Target, a Rieske domain-containing protein from Pseudomonadota: MTLVKVCKVVELPPGEMLGIESPDLPPVVVYNVDGEFFATSNVCSHAVAMLSDGYLEGDQIECPMHGGMFSVRTGEPTHFPCVEAIATFPVEVKDGEVFIDAP
Starting binder, a 93-residue minibinder: REELLAFFDREIAGLPLSDEERRDLRSAVYRRYRRAEELGDSDAEIARELAELFINFIEQLYELARDEGYPDAEADAAAIIAAFREHLAALLR

Computed backbone of the complex, before any changes:
């Protein structure tokens, strides 16, 4: 298990998200929900769409293609047509920097 | 416009979906409409965006049904989408 720096806290204000492109990671997106940071797979489970292109509504992420949603906290689907969970990744914030625990 | 939302409400109500599935589709349509309105999109742009959302939602939902072994899922989705496209074209003319 290896922590990978993905951004600085100041680069990701509350209510925003950031898709991460790194050779050390699968496609992931990081979210700031009212000062808490979460990370999930950036790939919608049933469609080839990137969640970072979608819409963050509170602690739910809406797929830009079909409008289904997942919890950013748990990766569980919350709205059809999302029915399968997406991967989540532990996030650590340290010294103003955001890290995720690479698989 | 109110007419566009009423159109989608009617289309969604007529779909052979569970109450939960219809609720989620209606919610998605209203969220997307509100965002497009806040961005100042024209009525035509909003209609196009909502139509794409509706079609993508139906396609994804019926792919799930096909994967579960419902042999007519793809044909049923195509029929729904074809009817929807005709209804939308009539509305916009």
């Amino acid at each position: 298990m290896t922590l990978v720096k993905v951004c600085k806290v100041v680069e990701l204000p509350p209510g925003e998200m950031l898709g991460i492109e790194s050779p050390d990671l699968p496609p992931v997106v990081v979210y700031n929900v009212d000062g808490e940071f979460f990370a999930t797979s950036n790939v919608c489970s049933h469609a080839v769409a990137m969640l970072s292109d979608g819409y963050l509504e509170g602690d739910q992420i809406e797929c830009p293609m079909h409008g289904g949603m997942f919890s950013v906290r748990t990766g569980e689907p919350t709205h059809f047509p999302c029915v399968e969970a997406i991967a989540t990744f532990p996030v650590e914030v340290k010294d103003g920097e955001v890290f995720i625990d690479a698989p | 416009r109110e007419e566009l939302l009423a159109f989608f409400d009617r289309e969604i109500a007529g779909l052979p979906l569970s109450d939960e599935e219809r609720r989620d589709l209606r919610s998605a349509v209203y969220r997307r409409y509100r965002r497009a309105e806040e961005l100042g999109d024209s009525d035509a742009e909003i209609a196009r965006e909502l139509a794409e959302l509706f079609i993508n939602f139906i396609e994804q939902l019926y792919e799930l049904a096909r994967d579960e072994g419902y042999p007519d899922a793809e044909a049923d989705a195509a029929a729904i989408i074809a009817a929807f496209r005709e209804h939308l074209a009539a509305l916009l003319r």

The site on the target has two characters. One part is acidic, with E57 and E62 near the ring of Y55. The other is mostly loop and largely nonpolar: F80, P81 and V83, with H46, M65, H66 and H79 around them. C63, P64, G67 and M69 complete the patch. Rieske domains are known for holding an iron-sulfur cluster through cysteines and histidines.

The binder meets this site with two helices. Helix 2 brings the arginines R31, R32 and R35 to the acidic part, and D24 to H79 and F80. Helix 3 lays L53, N56, F57, Q60, L61 and L64 along the loops. The structures are modelled, and every ranking is a prediction computed from the modelled interface, not a measurement. Each candidate is compared with the reference, the best design so far, which at first is the starting binder.

### Candidate 1: helix 3 beside H66 and P81

What happens when L53F, Q60E and L61E arrive together? In the reference, L53 rests on the target's H66, Q60 touches M65, H66 and P81, and L61 sits against P81.

The candidate ranks far lower, and the reference stays. The model finds no placement it can trust, so there are no new contacts to read. A likely factor is that two added negative charges suit the nonpolar surface of P81 poorly.

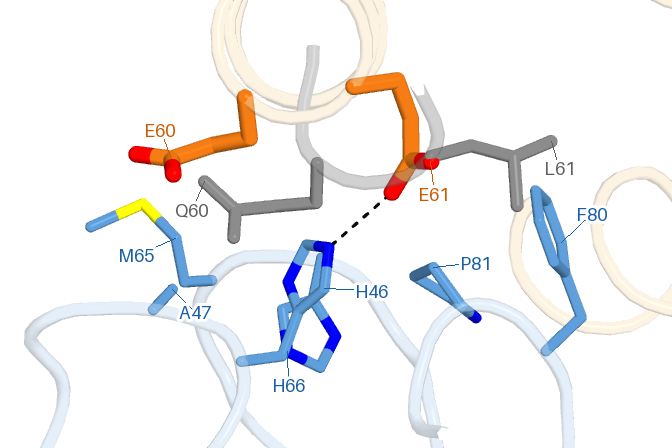
Close-up of Q60E and L61E, with the old side chains gray, the new ones orange, and the target's H46, A47, M65, H66, F80 and P81 blue. Each close-up shows one of several predicted models, with close polar atoms joined by dashes; only those that persist from model to model count as bonds in the text.

### Candidate 2: the far stretch of helix 3

Can helix 3 take E52N, L61Y, E63K and L64P? L61 lies on the target's P81, and L64 on P81 and V83. E63 only grazes H46, and E52 has no lasting contact.

This one also ranks far lower and is set aside, its binding position left unresolved. Proline interrupts the hydrogen bonding of a helix, so L64P is a plausible contributor, though the other three swaps cannot be cleared.

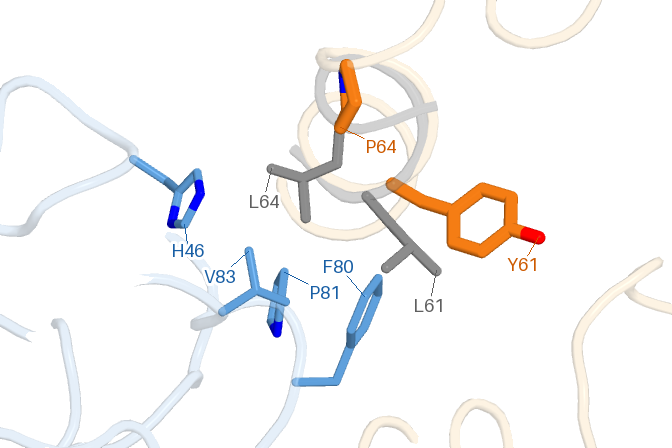
Close-up of L61Y and L64P beside the target's H46, F80, P81 and V83.

### Candidate 3: a smaller residue at 60

Does Q60 need its length? Q60A trims it away from the target's M65, H66 and P81, while E74D, H87R and L88F change helix 4, which does not touch the target.

The candidate ranks level with the reference, which is kept. A60 still lies against H66 and P81, gains H46, and its own backbone hydrogen-bonds to H46; the contact with M65 goes. A small nonpolar residue is apparently tolerated here.

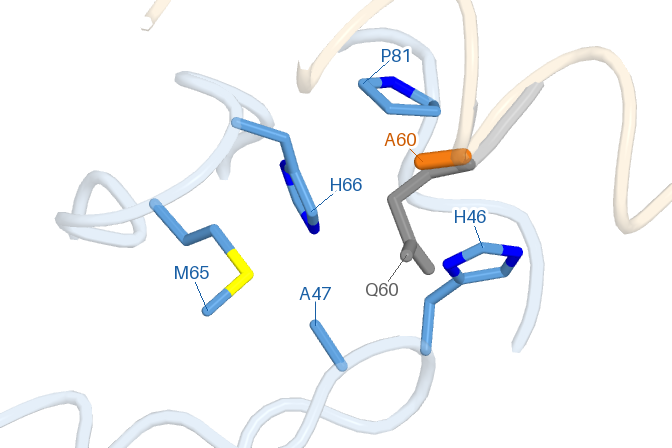
Close-up of Q60A with the target's H46, A47, M65, H66 and P81.

### Candidate 4: an arginine facing two acids

How much rests on R35? It lies on the target's Y55 and forms salt bridges with E57 and E62. R35Y replaces it, alongside E20L, where E20 touches F80, and L64V, where L64 touches P81 and V83.

The answer is a far lower rank, with no reliable pose, and the reference is unchanged. Tyrosine carries no positive charge to offer E57 and E62, which probably hurts, but the three swaps are not separated.

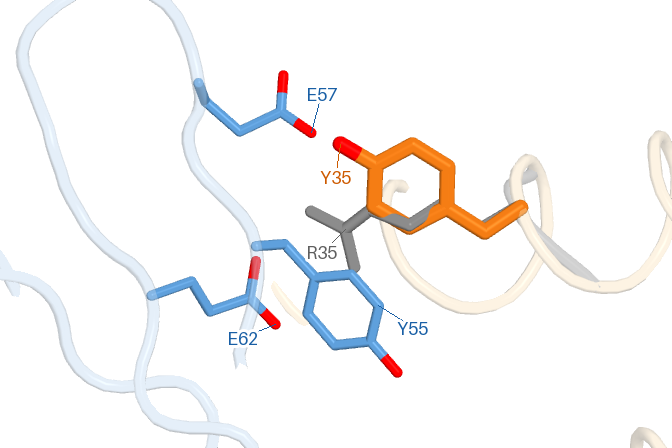
Close-up of R35Y, laid onto the earlier design's pose, with the target's Y55, E57 and E62.

### Candidate 5: small changes to polar and aromatic contacts

Would close relatives do the same jobs? D24S changes a residue that touches the target's H79 and F80 and hydrogen-bonds to the backbone of F80. N56D changes one that touches M65 and H66 and bonds to the backbone of M65. F57Y adds a hydroxyl to a ring lying on F80 and P81.

Apparently not as a set: the candidate ranks far lower, the modelled complex is uncertain, and the reference holds. N56D puts a negative charge where a neutral side chain was bonding, one possible cause.

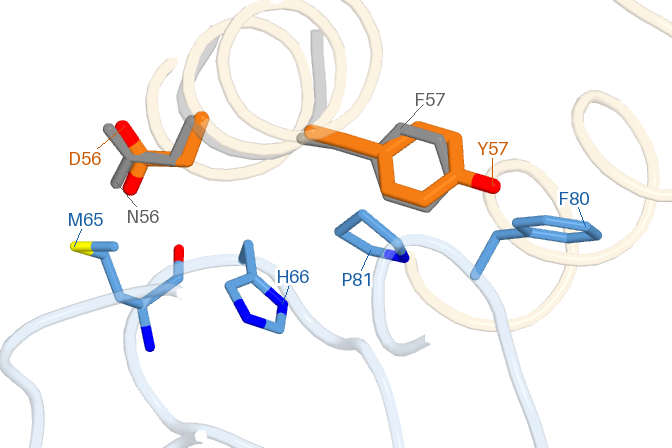
Close-up of F57Y and N56D, laid onto the earlier design's pose, with the target's M65, H66, F80 and P81.

### Candidate 6: trading charge for small side chains

What if E20V and D24T remove two acids near the target's F80, while L53A and L61Y alter the leucines on H66 and P81? D24 also touches H79 and bonds to the F80 backbone.

The rank falls far below the reference, which remains in place, and no dependable interface emerges. Threonine lacks the negative charge that D24 places near H79, a loss that may matter.

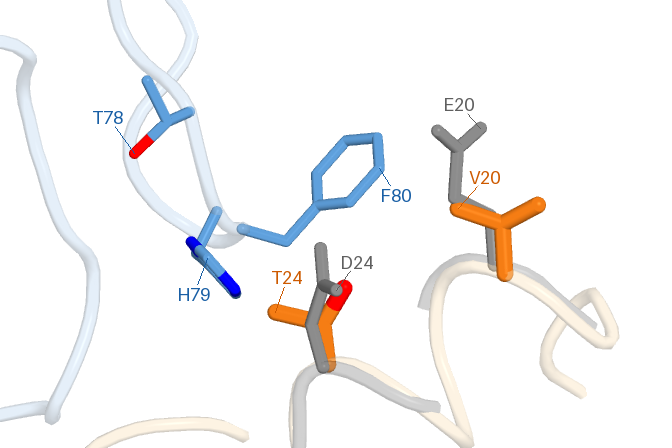
Close-up of D24T and E20V, laid onto the earlier design's pose, with the target's T78, H79 and F80.

### Candidate 7: more grease around F80

F80 is nonpolar, so do nonpolar neighbors help? E20M and D24L replace the two acids beside it, and L61W puts a large ring where L61 meets the target's P81.

Again the candidate ranks far lower, with no settled pose, and the reference stands. Leucine's side chain cannot hydrogen-bond, so D24's link to the F80 backbone has no replacement. That is a reasonable suspect, not an isolated cause.

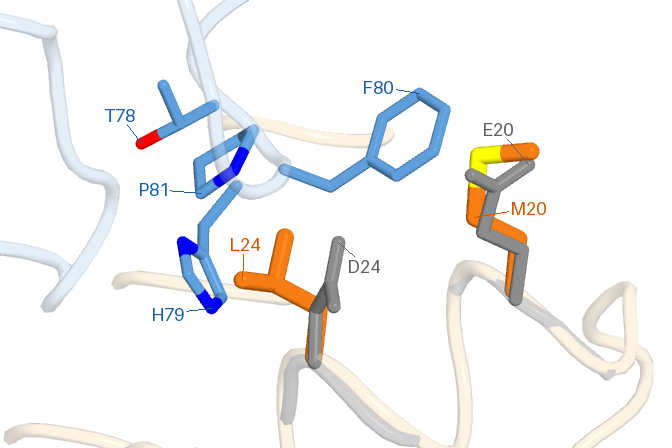
Close-up of D24L and E20M, laid onto the earlier design's pose, with the target's T78, H79, F80 and P81.

### Candidate 8: valine at two contact positions

Can valine stand in for R35, with its salt bridges to the target's E57 and E62, and for L61, which touches P81? R35V and L61V test this together with E20N, beside F80.

Far lower is the verdict; the model cannot place the candidate with confidence, and the reference is kept. Like tyrosine before it, valine leaves the two acids without a positive partner.

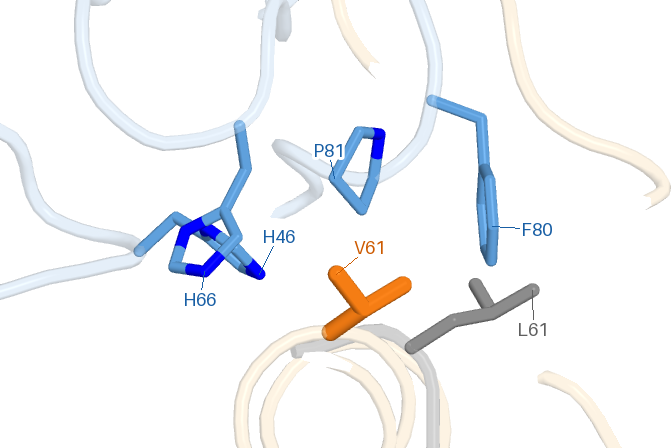
Close-up of L61V near the target's H46, H66, F80 and P81.

### Candidate 9: a shorter residue at 64

L64 touches the target's P81 and V83. What does L64V do when paired with L39A and E74D, two swaps at positions with no lasting target contact?

This candidate ranks higher and becomes the new reference, carrying all three swaps. V64 keeps V83 but leaves P81, and Q60 loses M65. Contacts have been lost rather than gained, so they do not explain the rise. It does show that valine at 64 can belong to a better-ranked design.

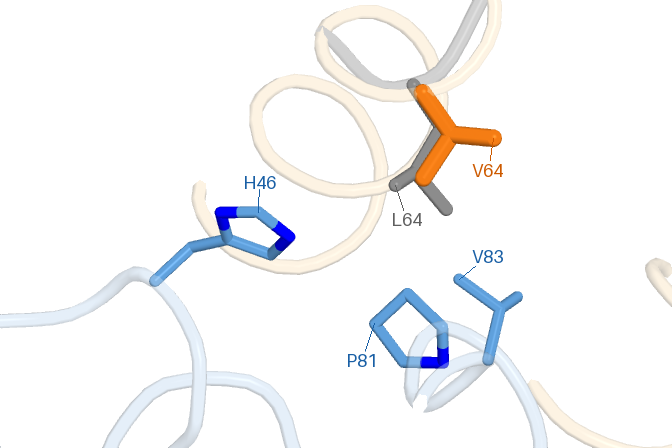
Close-up of L64V with the target's H46, P81 and V83.

### Candidate 10: bulk against a glycine

Is there spare room beside the target's G67, where A28 sits? A28L tests it, along with L61F at the P81 contact, E63H at a residue grazing H46, and D67L, away from any steady contact.

The candidate ranks far lower without a trustworthy pose, so the reference stays. Leucine is much larger than alanine, and crowding at G67 is a possible reason.

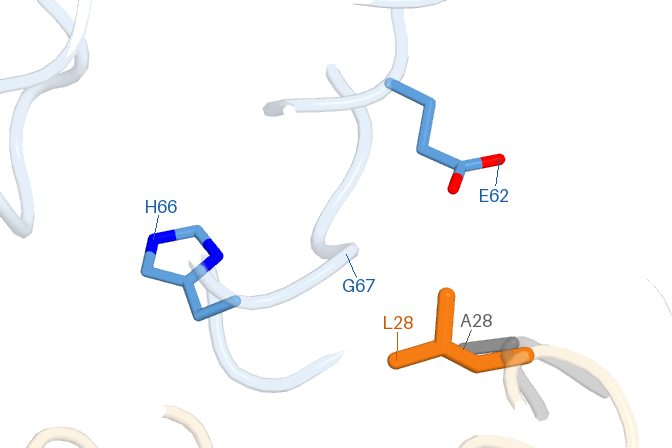
Close-up of A28L with the target's E62, H66 and G67.

### Candidate 11: alanine at 60 in a new setting

How does Q60A fare in the updated reference, where Q60 touches the target's H46, H66 and P81? It comes with E63Q, at a residue that just grazes H46, and with R26A and Y33H, both at positions away from the target.

It ranks higher, and all four swaps carry forward. A60 keeps H66 and P81 but gives up H46, and Q63 has no steady contact. A small nonpolar side chain seems to suit this spot, yet the contacts alone do not account for the gain.

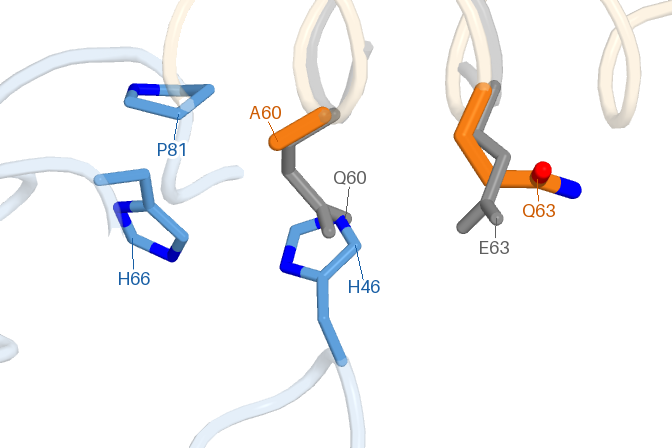
Close-up of Q60A and E63Q with the target's H46, H66 and P81.

### Candidate 12: reworking the start of helix 2

Do E20K, E21L and A28M improve the grip? E20 and E21 touch the target's F80, and A28 touches G67. Q63H joins them at a position without contact.

The candidate ranks far lower, and the reference is retained. Here the contacts can be read: K20 only skims T78, H79 and F80, while L21 and M28 hold their partners. R31, A60 and V64 gain neighbors, but D24 leaves F80, L53 leaves H66, and R31 loses its hydrogen bond to the G67 backbone. Losing that polar link may outweigh the added packing.

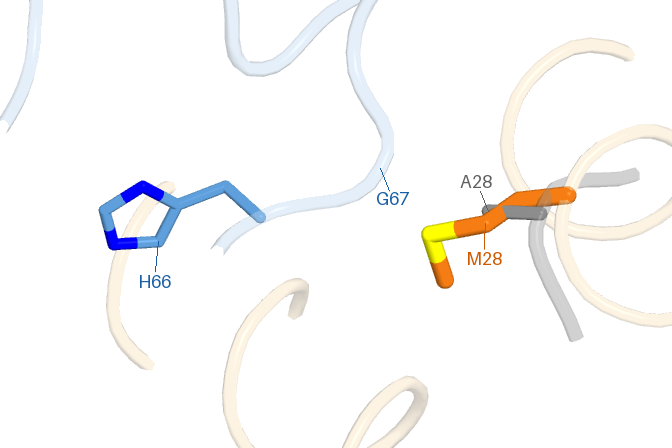
Close-up of A28M with the target's H66 and G67.

### Candidate 13: tyrosine for R32

R32 lies on the target's Y55, forms a salt bridge with E62, and hydrogen-bonds to the backbone of C63 and P64. Can R32Y cover that, with A60H at the H66 and P81 contact and L61W where L61 now meets F80 and P81?

The candidate ranks far lower and has no firm pose; the reference does not move. Tyrosine cannot supply the positive charge that E62 meets in R32, a likely part of the problem.

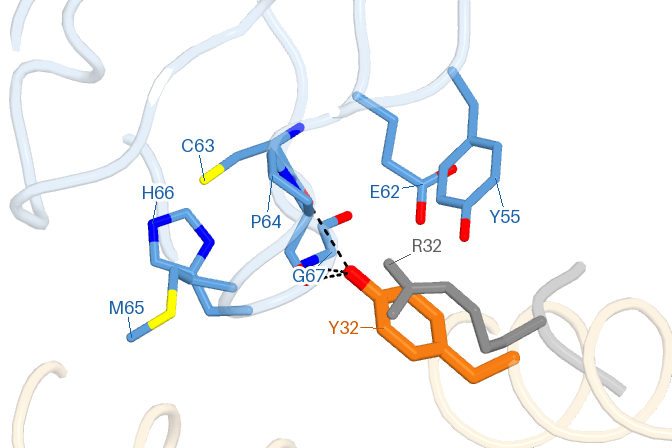
Close-up of R32Y with the target's Y55, E62, C63, P64, M65, H66 and G67.

### Candidate 14: three large rings

Could aromatic surface make up for R32's salt bridge and backbone bonds? R32F removes them, while F57W and L61W enlarge two side chains already on the target's F80 and P81.

It ranks lower, and the reference stays. F32 touches P64 and G67. W57 reaches H66, F80 and P81 and bonds to the F80 backbone, while W61 adds V83. R31 gains packing on E62 and M69, and A28 loses G67. The wider nonpolar contact probably does not repay the lost charge pairing with E62.

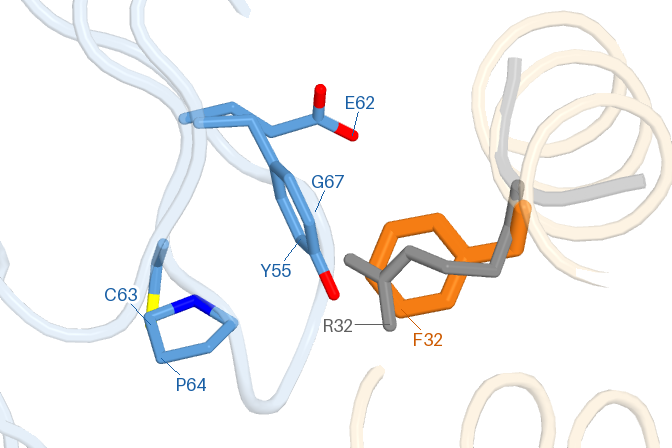
Close-up of R32F with the target's Y55, E62, C63, P64 and G67.

### Candidate 15: methionine for a ring

Does F57 matter as a ring or simply as grease? F57M changes its contact with the target's F80 and P81, in company with A28L beside G67 and Q63R at a position without contact.

The candidate ranks far lower, its pose is unresolved, and the reference remains. Methionine is nonpolar but not aromatic, so the missing ring may count; leucine's bulk at 28 is an equally open possibility.

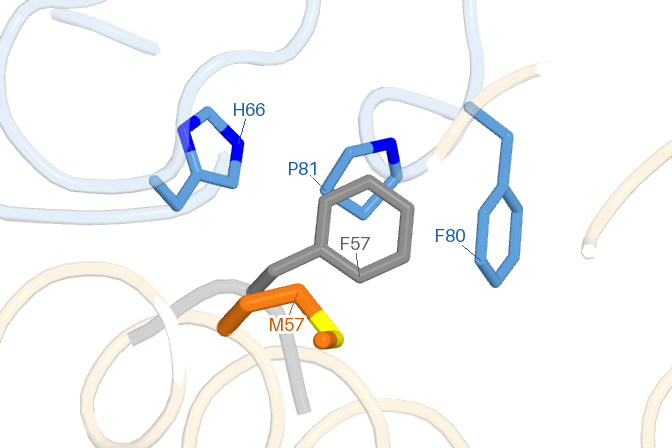
Close-up of F57M with the target's H66, F80 and P81.

### Candidate 16: methionine again, with other partners

What does F57M do beside L61I, another change at the target's F80 and P81, and Q63M, at a position with no steady contact?

It ranks lower, and the reference is kept. M57 now touches only H66, I61 retains F80 and P81, and M63 reaches H46. L17 and L25 move onto F80, and L25 onto P81 as well, while N56 loses H66 and A60 loses P81. Flexible nonpolar contacts appear to be a poor exchange for F57's ring.

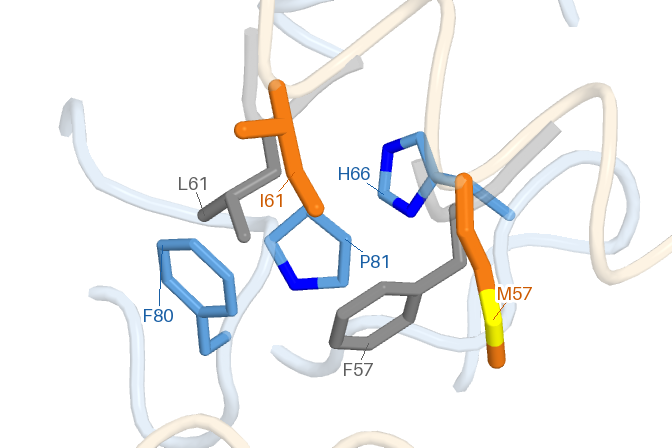
Close-up of L61I and F57M with the target's H66, F80 and P81.

### Candidate 17: thinning the arginines

How many arginines does the acidic patch need? R34G removes a salt bridge to the target's E57, and R35H alters one that pairs with E57 and E62 and lies on Y55. F57M again changes the F80 and P81 contact.

The rank drops far below the reference, which stays. G34 touches nothing; H35 keeps Y55 and a hydrogen bond to E57. M57 sits on H66, L17 and L25 gain F80, and L25 also gains P81. A60 and L61 leave P81, and V64 leaves V83. Histidine is mostly uncharged near neutral pH, so weaker charge pairing fits the result.

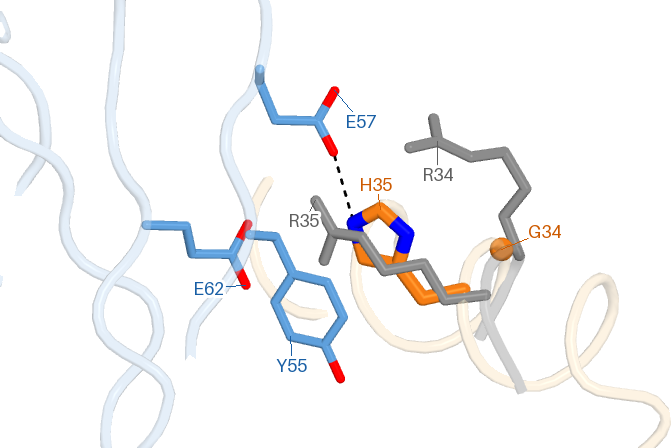
Close-up of R35H and R34G with the target's Y55, E57 and E62.

### Candidate 18: swaps away from the target

Can residues that never touch the target change the ranking? R1G and R93Q alter the two ends of the chain, and E59I lies on helix 3; none has a steady target contact.

The candidate ranks higher and becomes the reference, with all three swaps carried forward. None of the new residues gains a steady contact, so the interface offers no explanation.

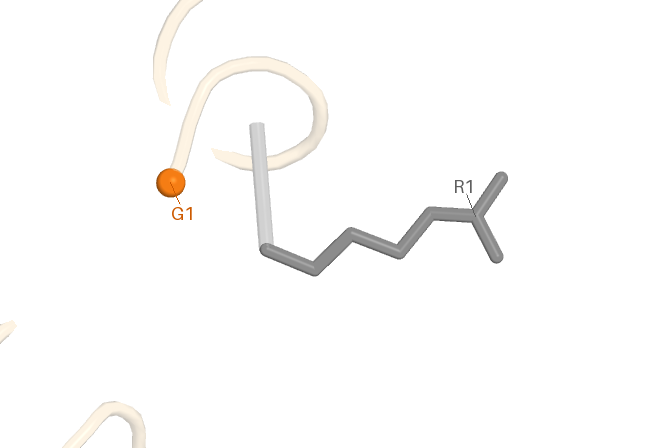
Close-up of R1G, with no target residue close enough to be drawn.

### Candidate 19: a ring and an amide near F80

Is F80 better served by E20F, where E20 only brushes it, and D24N, where D24 touches H79 and F80 and bonds to the F80 backbone? D67N adds a change at a residue that grazes the target's H46.

The candidate ranks far lower, leaving the reference as it was. F20 does settle on F80, and N24 keeps F80 and its backbone bond but loses H79. N67 has no steady contact, N56 loses its bond to the M65 backbone, and L61 loses P81. Asparagine lacks aspartate's negative charge, which may weaken the fit near H79.

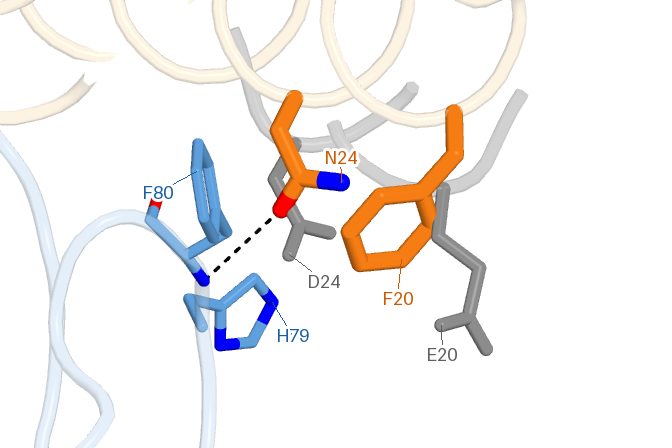
Close-up of D24N and E20F with the target's H79 and F80.

### The design that leads

The best-ranked design is candidate 18, which ranks far higher than the starting binder and has a confidently predicted interface. Its sequence: GEELLAFFDREIAGLPLSDEERRDLASAVYRRHRRAEEAGDSDAEIARELAELFINFIIALYQVARDEGYPDADADAAAIIAAFREHLAALLQ

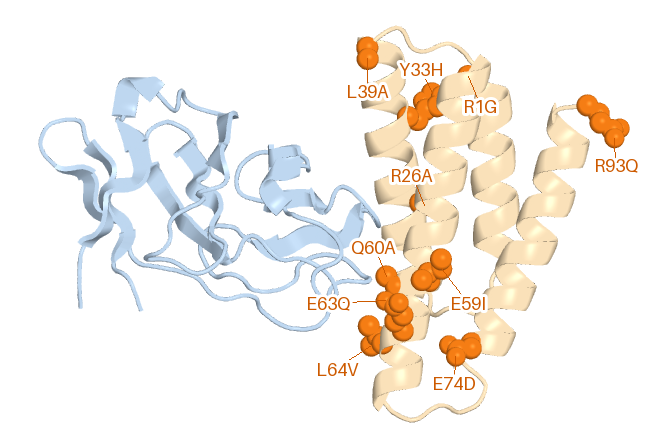
The whole final complex, with the target pale blue, the binder pale orange, and the side chains that differ from the start shown as orange spheres.

### What this target wants

The predictions favor positive charge facing the target's E57 and E62. R31, R32, R34 and R35 supply it, and every candidate that replaces R32, R34 or R35 ranks lower. Large nonpolar side chains do not make up the difference.

Near H79 and F80, they favor keeping D24. Serine, threonine, leucine and asparagine all appear in far lower-ranked candidates. Nonpolar swaps at E20 fare no better, even when F20 gains contact with F80.

Along the loops, they favor L53 on H66, N56 on M65 and H66, F57 on F80 and P81, and L61 on F80 and P81. No replacement tried at these positions appears in a higher-ranked candidate, including larger rings at 57 and 61. Position 60 accepts small, nonpolar alanine, position 64 accepts valine against V83, and position 28 is best left as alanine beside G67.

Things to avoid are acids facing P81, proline within helix 3, and extra bulk at 28. Every candidate combines several swaps, so these are leanings rather than isolated effects. Part of the predicted gain also comes with swaps away from the target, for reasons the contacts do not show.